# Reading a Binder Interface on a Phage Tail Protein

The target is a phage tail protein from Alphaproteobacteria; the sequence shown may be only one of its domains.

Target sequence: MKDATERLTLTRLRIHAGNYEAEVSGADGATAAPEVVVLHQSLPLPGVTFARAGAGGGWLLRAPIPPELLSDGVQSFLVKDELTGDTLDAFAIVAGTPLEDDIRAEVALLREELDLLKRAFRRHVKETAG

The site centers on a long target helix. L110, L114, L117 and F121 give it a greasy face, flanked by charged residues such as E106, R111, K118 and R122. Beside it lie strand residues, including V74, A92 and V94.

The binder is a 64-residue minibinder. In the starting design, helix 1 sets F9, F12 and L16 on the target helix and F18 on the strands. Helix 2 adds L27, L34, V38 and L41, with E37 and E44 pairing with K118 and R122.

Starting design: QDELYERQFILFIAKLIFLKKYASSDLREEIEELIKEVVELFNEVYGGGGENIEYFWELLEELQ

This is the structural model for those sequences.
Amino acid sequence: MKDATERLTLTRLRIHAGNYEAEVSGADGATAAPEVVVLHQSLPLPGVTFARAGAGGGWLLRAPIPPELLSDGVQSFLVKDELTGDTLDAFAIVAGTPLEDDIRAEVALLREELDLLKRAFRRHVKETAG
Amino acid sequence: QDELYERQFILFIAKLIFLKKYASSDLREEIEELIKEVVELFNEVYGGGGENIEYFWELLEELQ
């Protein structure tokens, strides 16, 4: 039948024993697992699995977090629908209490990135202004 | 290209809101100022009429 472009929804269940777990719905009647990926620094995590969540047509997503990412500090992840590009969830794992200096350094980096984005946007507006 | 900037804004906001959760009060206030600056730039880019602006505001509410 037709592959309808339906929006997936994701309900985070828990992060437990080194795994991100969530329920994915919105593709009722589909026989194939949804194309959902978990990204860390723009790279997909390996080993993501999907299992049916009973007879209701939902899926249980399970993403193992590589142990080498579990170090002091903050590690950020995005959960995306690979077909539509939608971001379905964003989560982080904090090992220990994040040091204030680490947070401050990240904020400073984000300021520099914002400046670059502003320049790119201002150039884009200039080129498209009519 | 506009879609590329949209994703960058969403990732920016999500990271800032997450860091805000763990920052001290002084740094938290600084992060809030950055969030406002990002939102203002987003509104400038999309003129208050982009199809993803509603998603953007919903994300802000859920992450705060």

Everything below, structures and outcomes alike, is computed; no assay has tested any of it. Each variant is compared with the current lead, which at first is the starting design.

## E37W

We are deciding which designs to keep: should the E37W variant bind the target worse than the current lead?

Prediction: No, about the same. In helix 2, E37 forms a salt bridge with the target's K118. W37 gives up that charge and settles into no reliable position. The salt bridge probably contributes little by itself. The lead stays as it was.

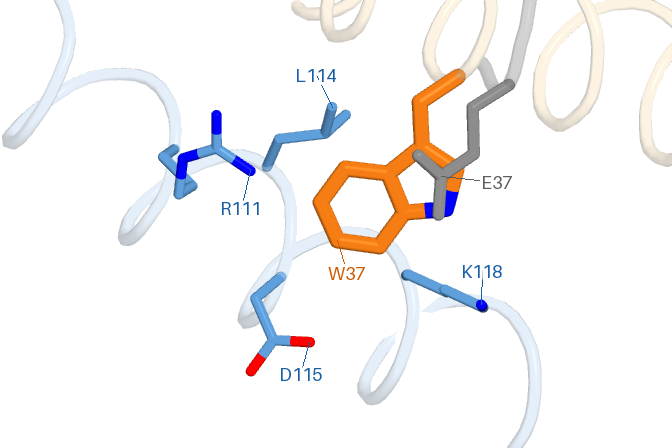
Close-up of E37W, with the old side chain gray, the new one orange and target residues R111, L114, D115 and K118 blue. Only one of the repeated predictions is pictured each time, with dashes for its possible hydrogen bonds; only those that persist from model to model count as bonds in the text.

## L16I

Does L16I make this binder a weaker binder of the target?

Prediction: No, binding is unchanged. L16, in helix 1, rests on the target's L110. I16 only grazes it, the pose shifts, and the binder's L27 loses V107. Isoleucine is just as greasy and about as large, which may be why little changes. L16 stays in the lead.

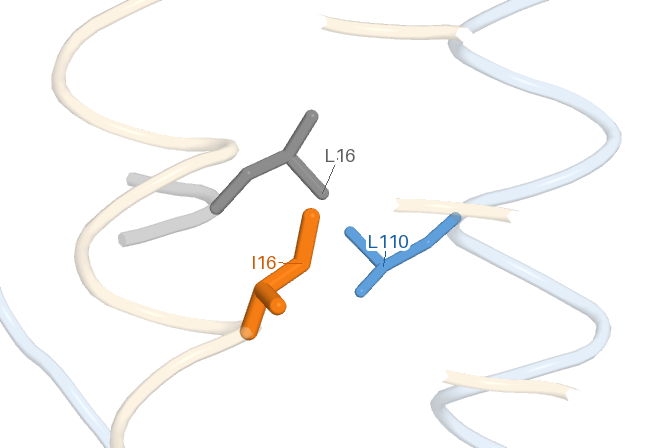
Close-up of L16I with target residue L110.

## V45H

How would V45H change the interaction with the target?

Prediction: It likely wouldn't change it. V45, late in helix 2, lies against the target's F121. H45 keeps that contact and adds V125, while the neighboring Y46 also reaches F121. Histidine's flat ring can plausibly replace valine here, but the extra contacts bring no predicted gain. The lead keeps V45.

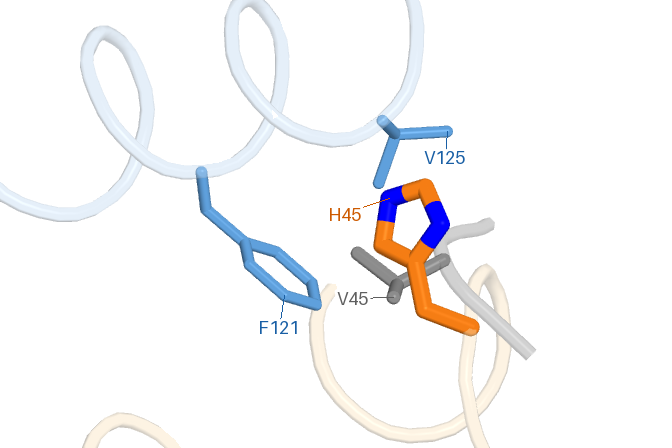
Close-up of V45H with target residues F121 and V125.

## L27F

Classify the L27F variant as affinity-enhancing, affinity-reducing or neutral toward the target.

Prediction: Neutral. L27, early in helix 2, touches the target's E100, I103, R104 and V107. F27 keeps all but E100. Both side chains are large and greasy, so the substitution probably preserves most of what matters. It is not carried forward.

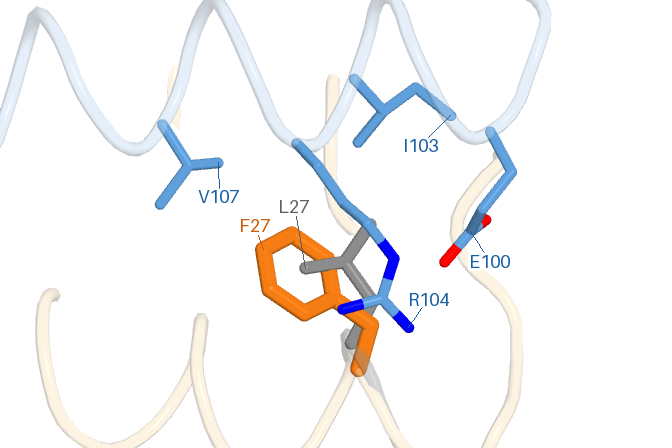
Close-up of L27F with target residues E100, I103, R104 and V107, the old binder laid onto the new pose.

## E37L

Should the E37L variant bind the target worse than the current lead?

Prediction: No, about the same. This is the helix 2 position already tried with tryptophan. L37 loses the salt bridge with the target's K118 and gains only a faint touch on L114. Again, losing the charge pair appears to cost little. E37 remains.

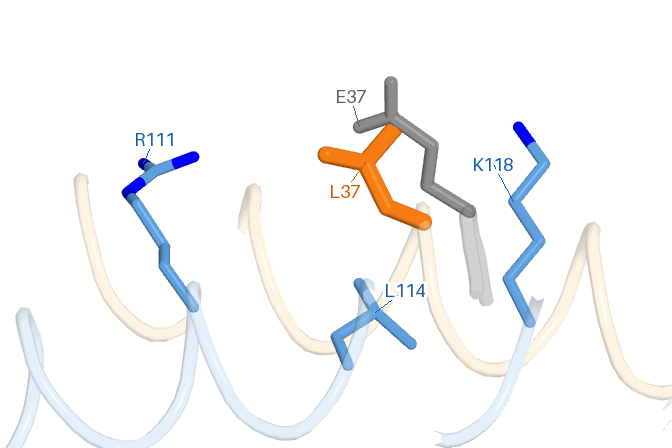
Close-up of E37L with target residues R111, L114 and K118.

## E30T

Is the E30T variant a weaker binder of the target?

Prediction: No, binding is unchanged. E30, in helix 2, just brushes the target's R104 and R111. T30 just brushes V107 instead, and the binder's L27 loses its own V107 contact. With so slight a contact before and after, there is probably little here to win or lose. The lead is unchanged.

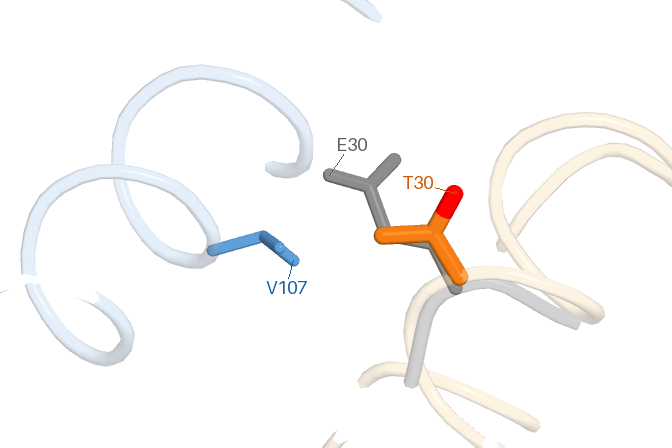
Close-up of E30T with target residue V107, the old binder laid onto the new pose.

## V45A

What would V45A do to the interaction with the target?

Prediction: It likely wouldn't change it. A45 is smaller than V45 but still meets the target's F121. Like the histidine variant, this suggests that the position tolerates side chains of different sizes. V45 stays.

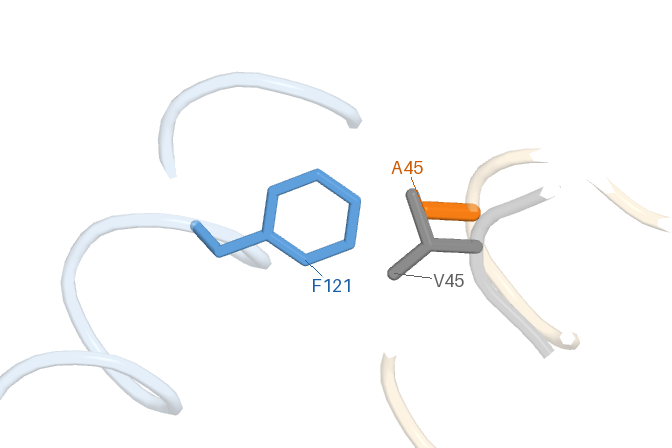
Close-up of V45A with target residue F121.

## E44D

Is the E44D variant affinity-enhancing, affinity-reducing or neutral toward the target?

Prediction: Neutral. E44, in helix 2, touches the target's F121 and forms a salt bridge with R122. D44 keeps the F121 contact but loses the salt bridge. Aspartate has the same charge on a shorter side chain, which may explain the lost pairing. That pairing seems to add little. The lead keeps E44.

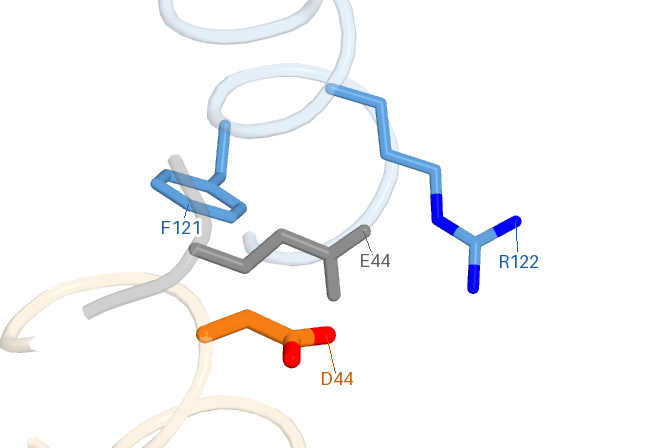
Close-up of E44D with target residues F121 and R122.

## L27V

Would you expect the L27V variant to bind the target worse than the current lead?

Prediction: No, about the same. Of L27's four target contacts, V27 keeps only R104. Valine is shorter, which fits the smaller footprint, but the contacts don't explain why the loss goes unpunished. L27 remains.

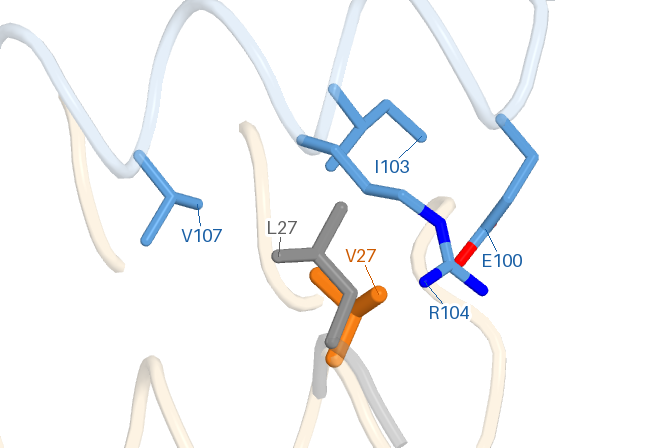
Close-up of L27V with target residues E100, I103, R104 and V107, the old binder laid onto the new pose.

## L27M

Does L27M weaken this binder's hold on the target?

Prediction: No, binding is unchanged. M27 keeps the target's R104 and V107 but loses E100 and I103. Phenylalanine, valine and methionine all leave the prediction level here, so a greasy side chain may be enough, whatever its exact shape. The lead stays put.

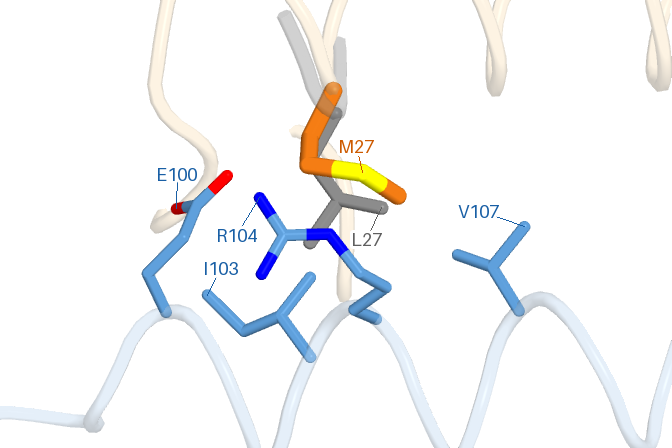
Close-up of L27M with target residues E100, I103, R104 and V107, the old binder laid onto the new pose.

## Y22W

How would Y22W alter the interaction with the target?

Prediction: It likely wouldn't alter it. Y22, near the end of helix 1, touches the target's V94 and P98. W22 keeps P98 and loses V94. One large aromatic replaces another, and the retained proline contact may be enough to hold binding level. Y22 stays.

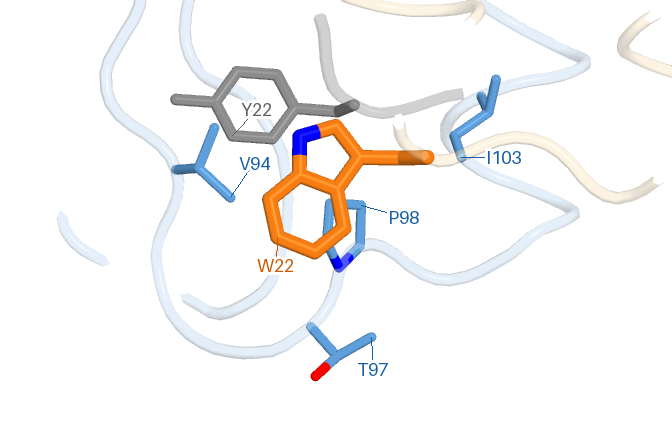
Close-up of Y22W with target residues V94, T97, P98 and I103.

## D2N

Classify the D2N variant as affinity-enhancing, affinity-reducing or neutral toward the target.

Prediction: Neutral. D2 lies in the loop before helix 1 and only skims the target's H124. N2, which lacks the negative charge, has no steady target contact, and the binder's L27 loses V107. So weak a contact probably had little to give. D2 is retained.

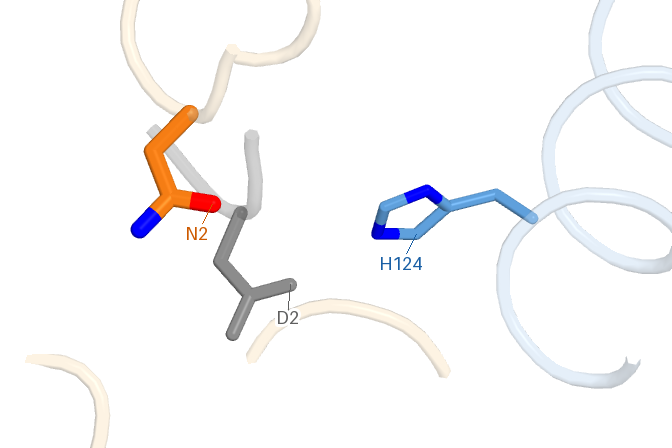
Close-up of D2N with target residue H124.

## L34W

Should the L34W variant bind the target worse than the current lead?

Prediction: Yes, worse. L34, in the middle of helix 2, sits against the target's R111 and L114. W34 finds no dependable position there. Tryptophan is much larger than leucine, and a likely reason is that this spot cannot house the extra bulk. L34 stays in the lead.

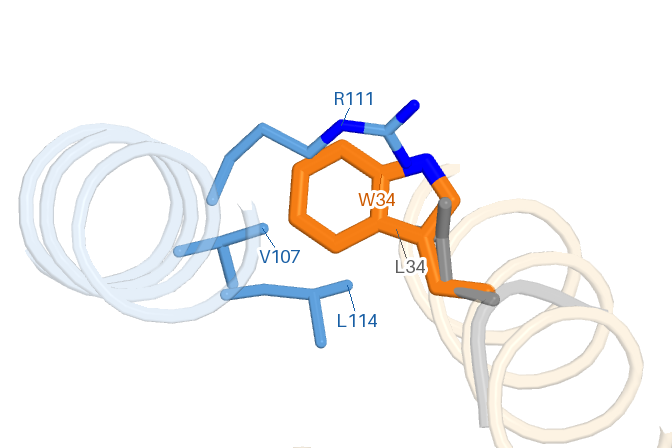
Close-up of L34W with target residues V107, R111 and L114.

## L11N

Does L11N make this binder a weaker binder of the target?

Prediction: No, a stronger one. L11, in helix 1, only grazes the target's L78. N11 only grazes A90, and the binder's L27 loses V107. These contacts don't explain the gain. N11 is carried forward, making L11N the current lead.

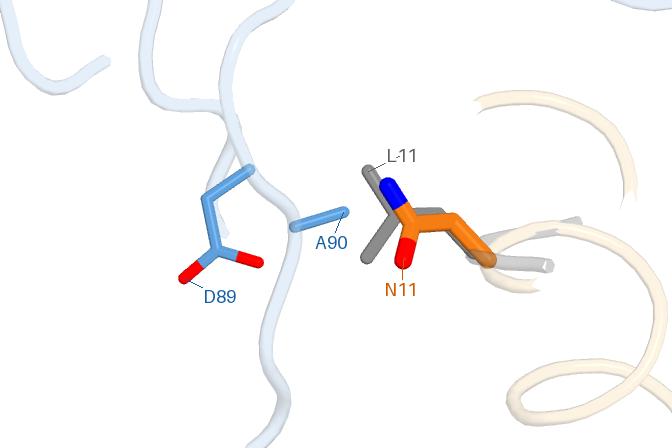
Close-up of L11N with target residues D89 and A90, the old binder laid onto the new pose.

## R7D

How would R7D, added to L11N, change the interaction with the target?

Prediction: It would strengthen it, by a large margin. R7, in helix 1, merely brushes the target's T87. D7 touches L78 and forms a salt bridge with K80. Nearby, the binder's N11 now contacts S76 and L78 and hydrogen-bonds to S76, although Q8 loses L117 and L41 loses F121. Replacing a positive charge with a negative one near a lysine is the likeliest reason. The lead is now R7D/L11N.

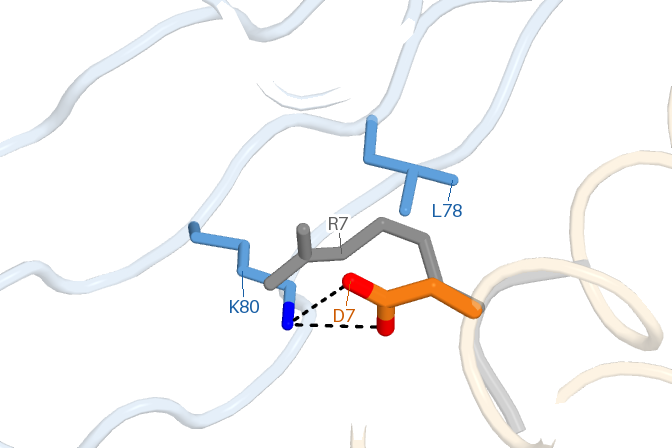
Close-up of R7D with target residues L78 and K80, the old binder laid onto the new pose.

## F12I

Classify F12I, added to R7D/L11N, as affinity-enhancing, affinity-reducing or neutral toward the target.

Prediction: Affinity-enhancing. F12, in helix 1, spans the target's L110, E113, L114 and L117; I12 keeps only the first two. Elsewhere on the binder, E3 reaches K80, Y5 reaches A120, and E6 takes over the K80 salt bridge from D7, while N11 loses S76. The smaller side chain may permit this rearrangement, but the mixed contacts don't settle the cause. The lead becomes R7D/L11N/F12I.

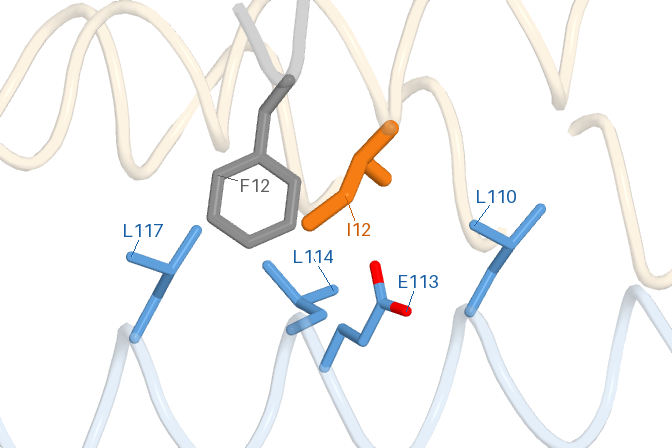
Close-up of F12I with target residues L110, E113, L114 and L117.

## L19F

Should the L19F variant bind the target worse than the current lead?

Prediction: No, about the same. L19, in helix 1, touches the target's P98, I103 and E106. F19 keeps all three and adds L110. The backbone of the binder's S24 gains a hydrogen bond to E100, but D7 loses one to S42 and F18 loses T97. The larger greasy side chain fits, yet its gains are probably offset by those losses. L19 remains.

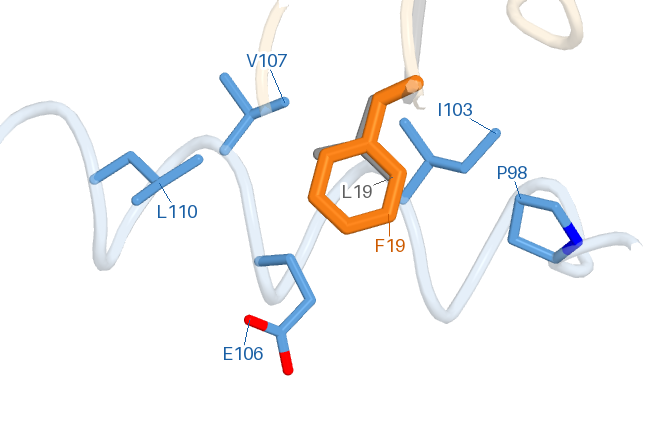
Close-up of L19F with target residues P98, I103, E106, V107 and L110.

## A14V

Does A14V make this binder a weaker binder of the target?

Prediction: Yes, weaker. A14, in helix 1, lightly touches the target's V74 and A92. V14 presses on A90, F91 and A92. D7 regains its salt bridge with K80, but E6 loses its own, along with a hydrogen bond to T87, and E3 leaves K80. Valine's added bulk probably disturbs a close fit, so more local contact need not mean better binding. A14 stays.

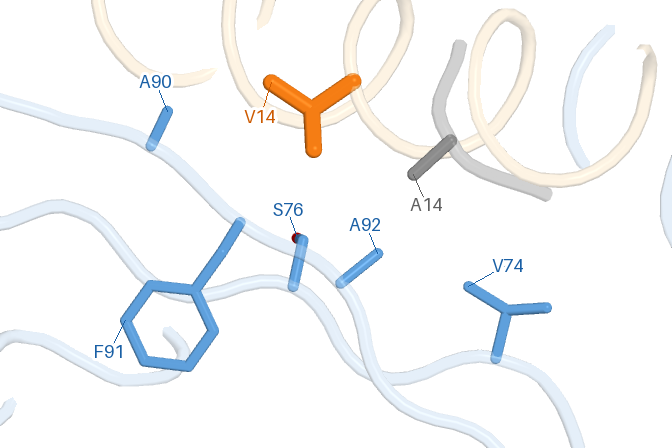
Close-up of A14V with target residues V74, S76, A90, F91 and A92.

## V38K

How would V38K change the interaction with the target?

Prediction: It would weaken it greatly. V38, in helix 2, rests on the target's L114. K38 still touches L114 and forms a salt bridge with D115, but lies close to the like-charged K118. The binder's E3 also loses K80, and E6 and D7 lose hydrogen bonds. Placing a positive charge at a greasy contact, near another lysine, is a plausible reason. V38 is kept.

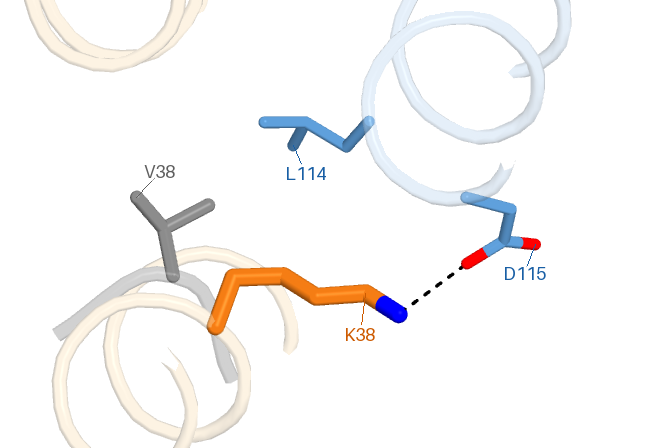
Close-up of V38K with target residues L114 and D115, the old binder laid onto the new pose.

## The final design

The overall best is R7D/L11N/F12I, predicted to bind far better than the starting design.

Final design: QDELYEDQFINIIAKLIFLKKYASSDLREEIEELIKEVVELFNEVYGGGGENIEYFWELLEELQ

In its modelled complex, E6 pairs with the target's K80 and D7 hydrogen-bonds to S42. Helix 3 also takes part: Y55 and L59 touch the strands, and E62 pairs with R12.

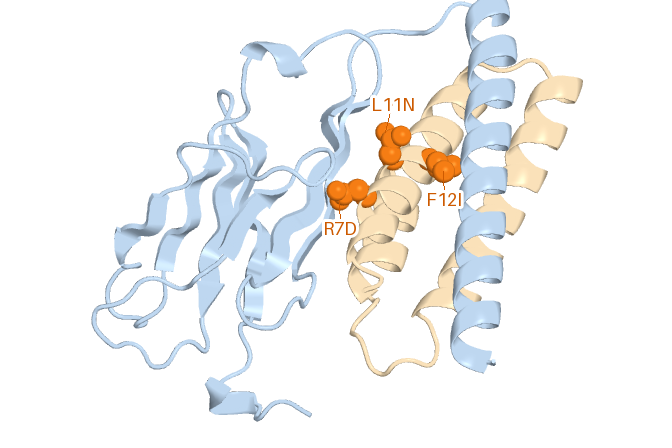
The whole final complex, with the target pale blue, the binder pale orange and the side chains that differ from the start shown as orange spheres.

## What this target wants from a binder

The predictions favor a greasy core along the target helix. L34 and V38 matter most among the helix 2 positions tested: keep the first no bulkier than leucine, since tryptophan fares worse, and keep lysine out of the second. At position 12, isoleucine is favored over phenylalanine, so filling more space is not always better.

Near the target's K80, S42 and T87, the predictions favor acidic side chains on helix 1. Aspartate at position 7 brings the largest gain, and E6 can share the work. Avoid arginine at 7. Position 11 favors asparagine over leucine, for reasons that remain unclear, and position 14 favors small alanine over valine.

Other positions look forgiving. Position 27 accepts several greasy side chains, 19 accepts leucine or phenylalanine, 22 accepts tyrosine or tryptophan, and 45 accepts valine, alanine or histidine. The salt bridges from E37 and E44 appear dispensable one at a time. Except at 19, these swaps were tried only on the starting design, so their tolerance in the final one is an assumption. F9 and L41 also line the core, but no substitution tests them.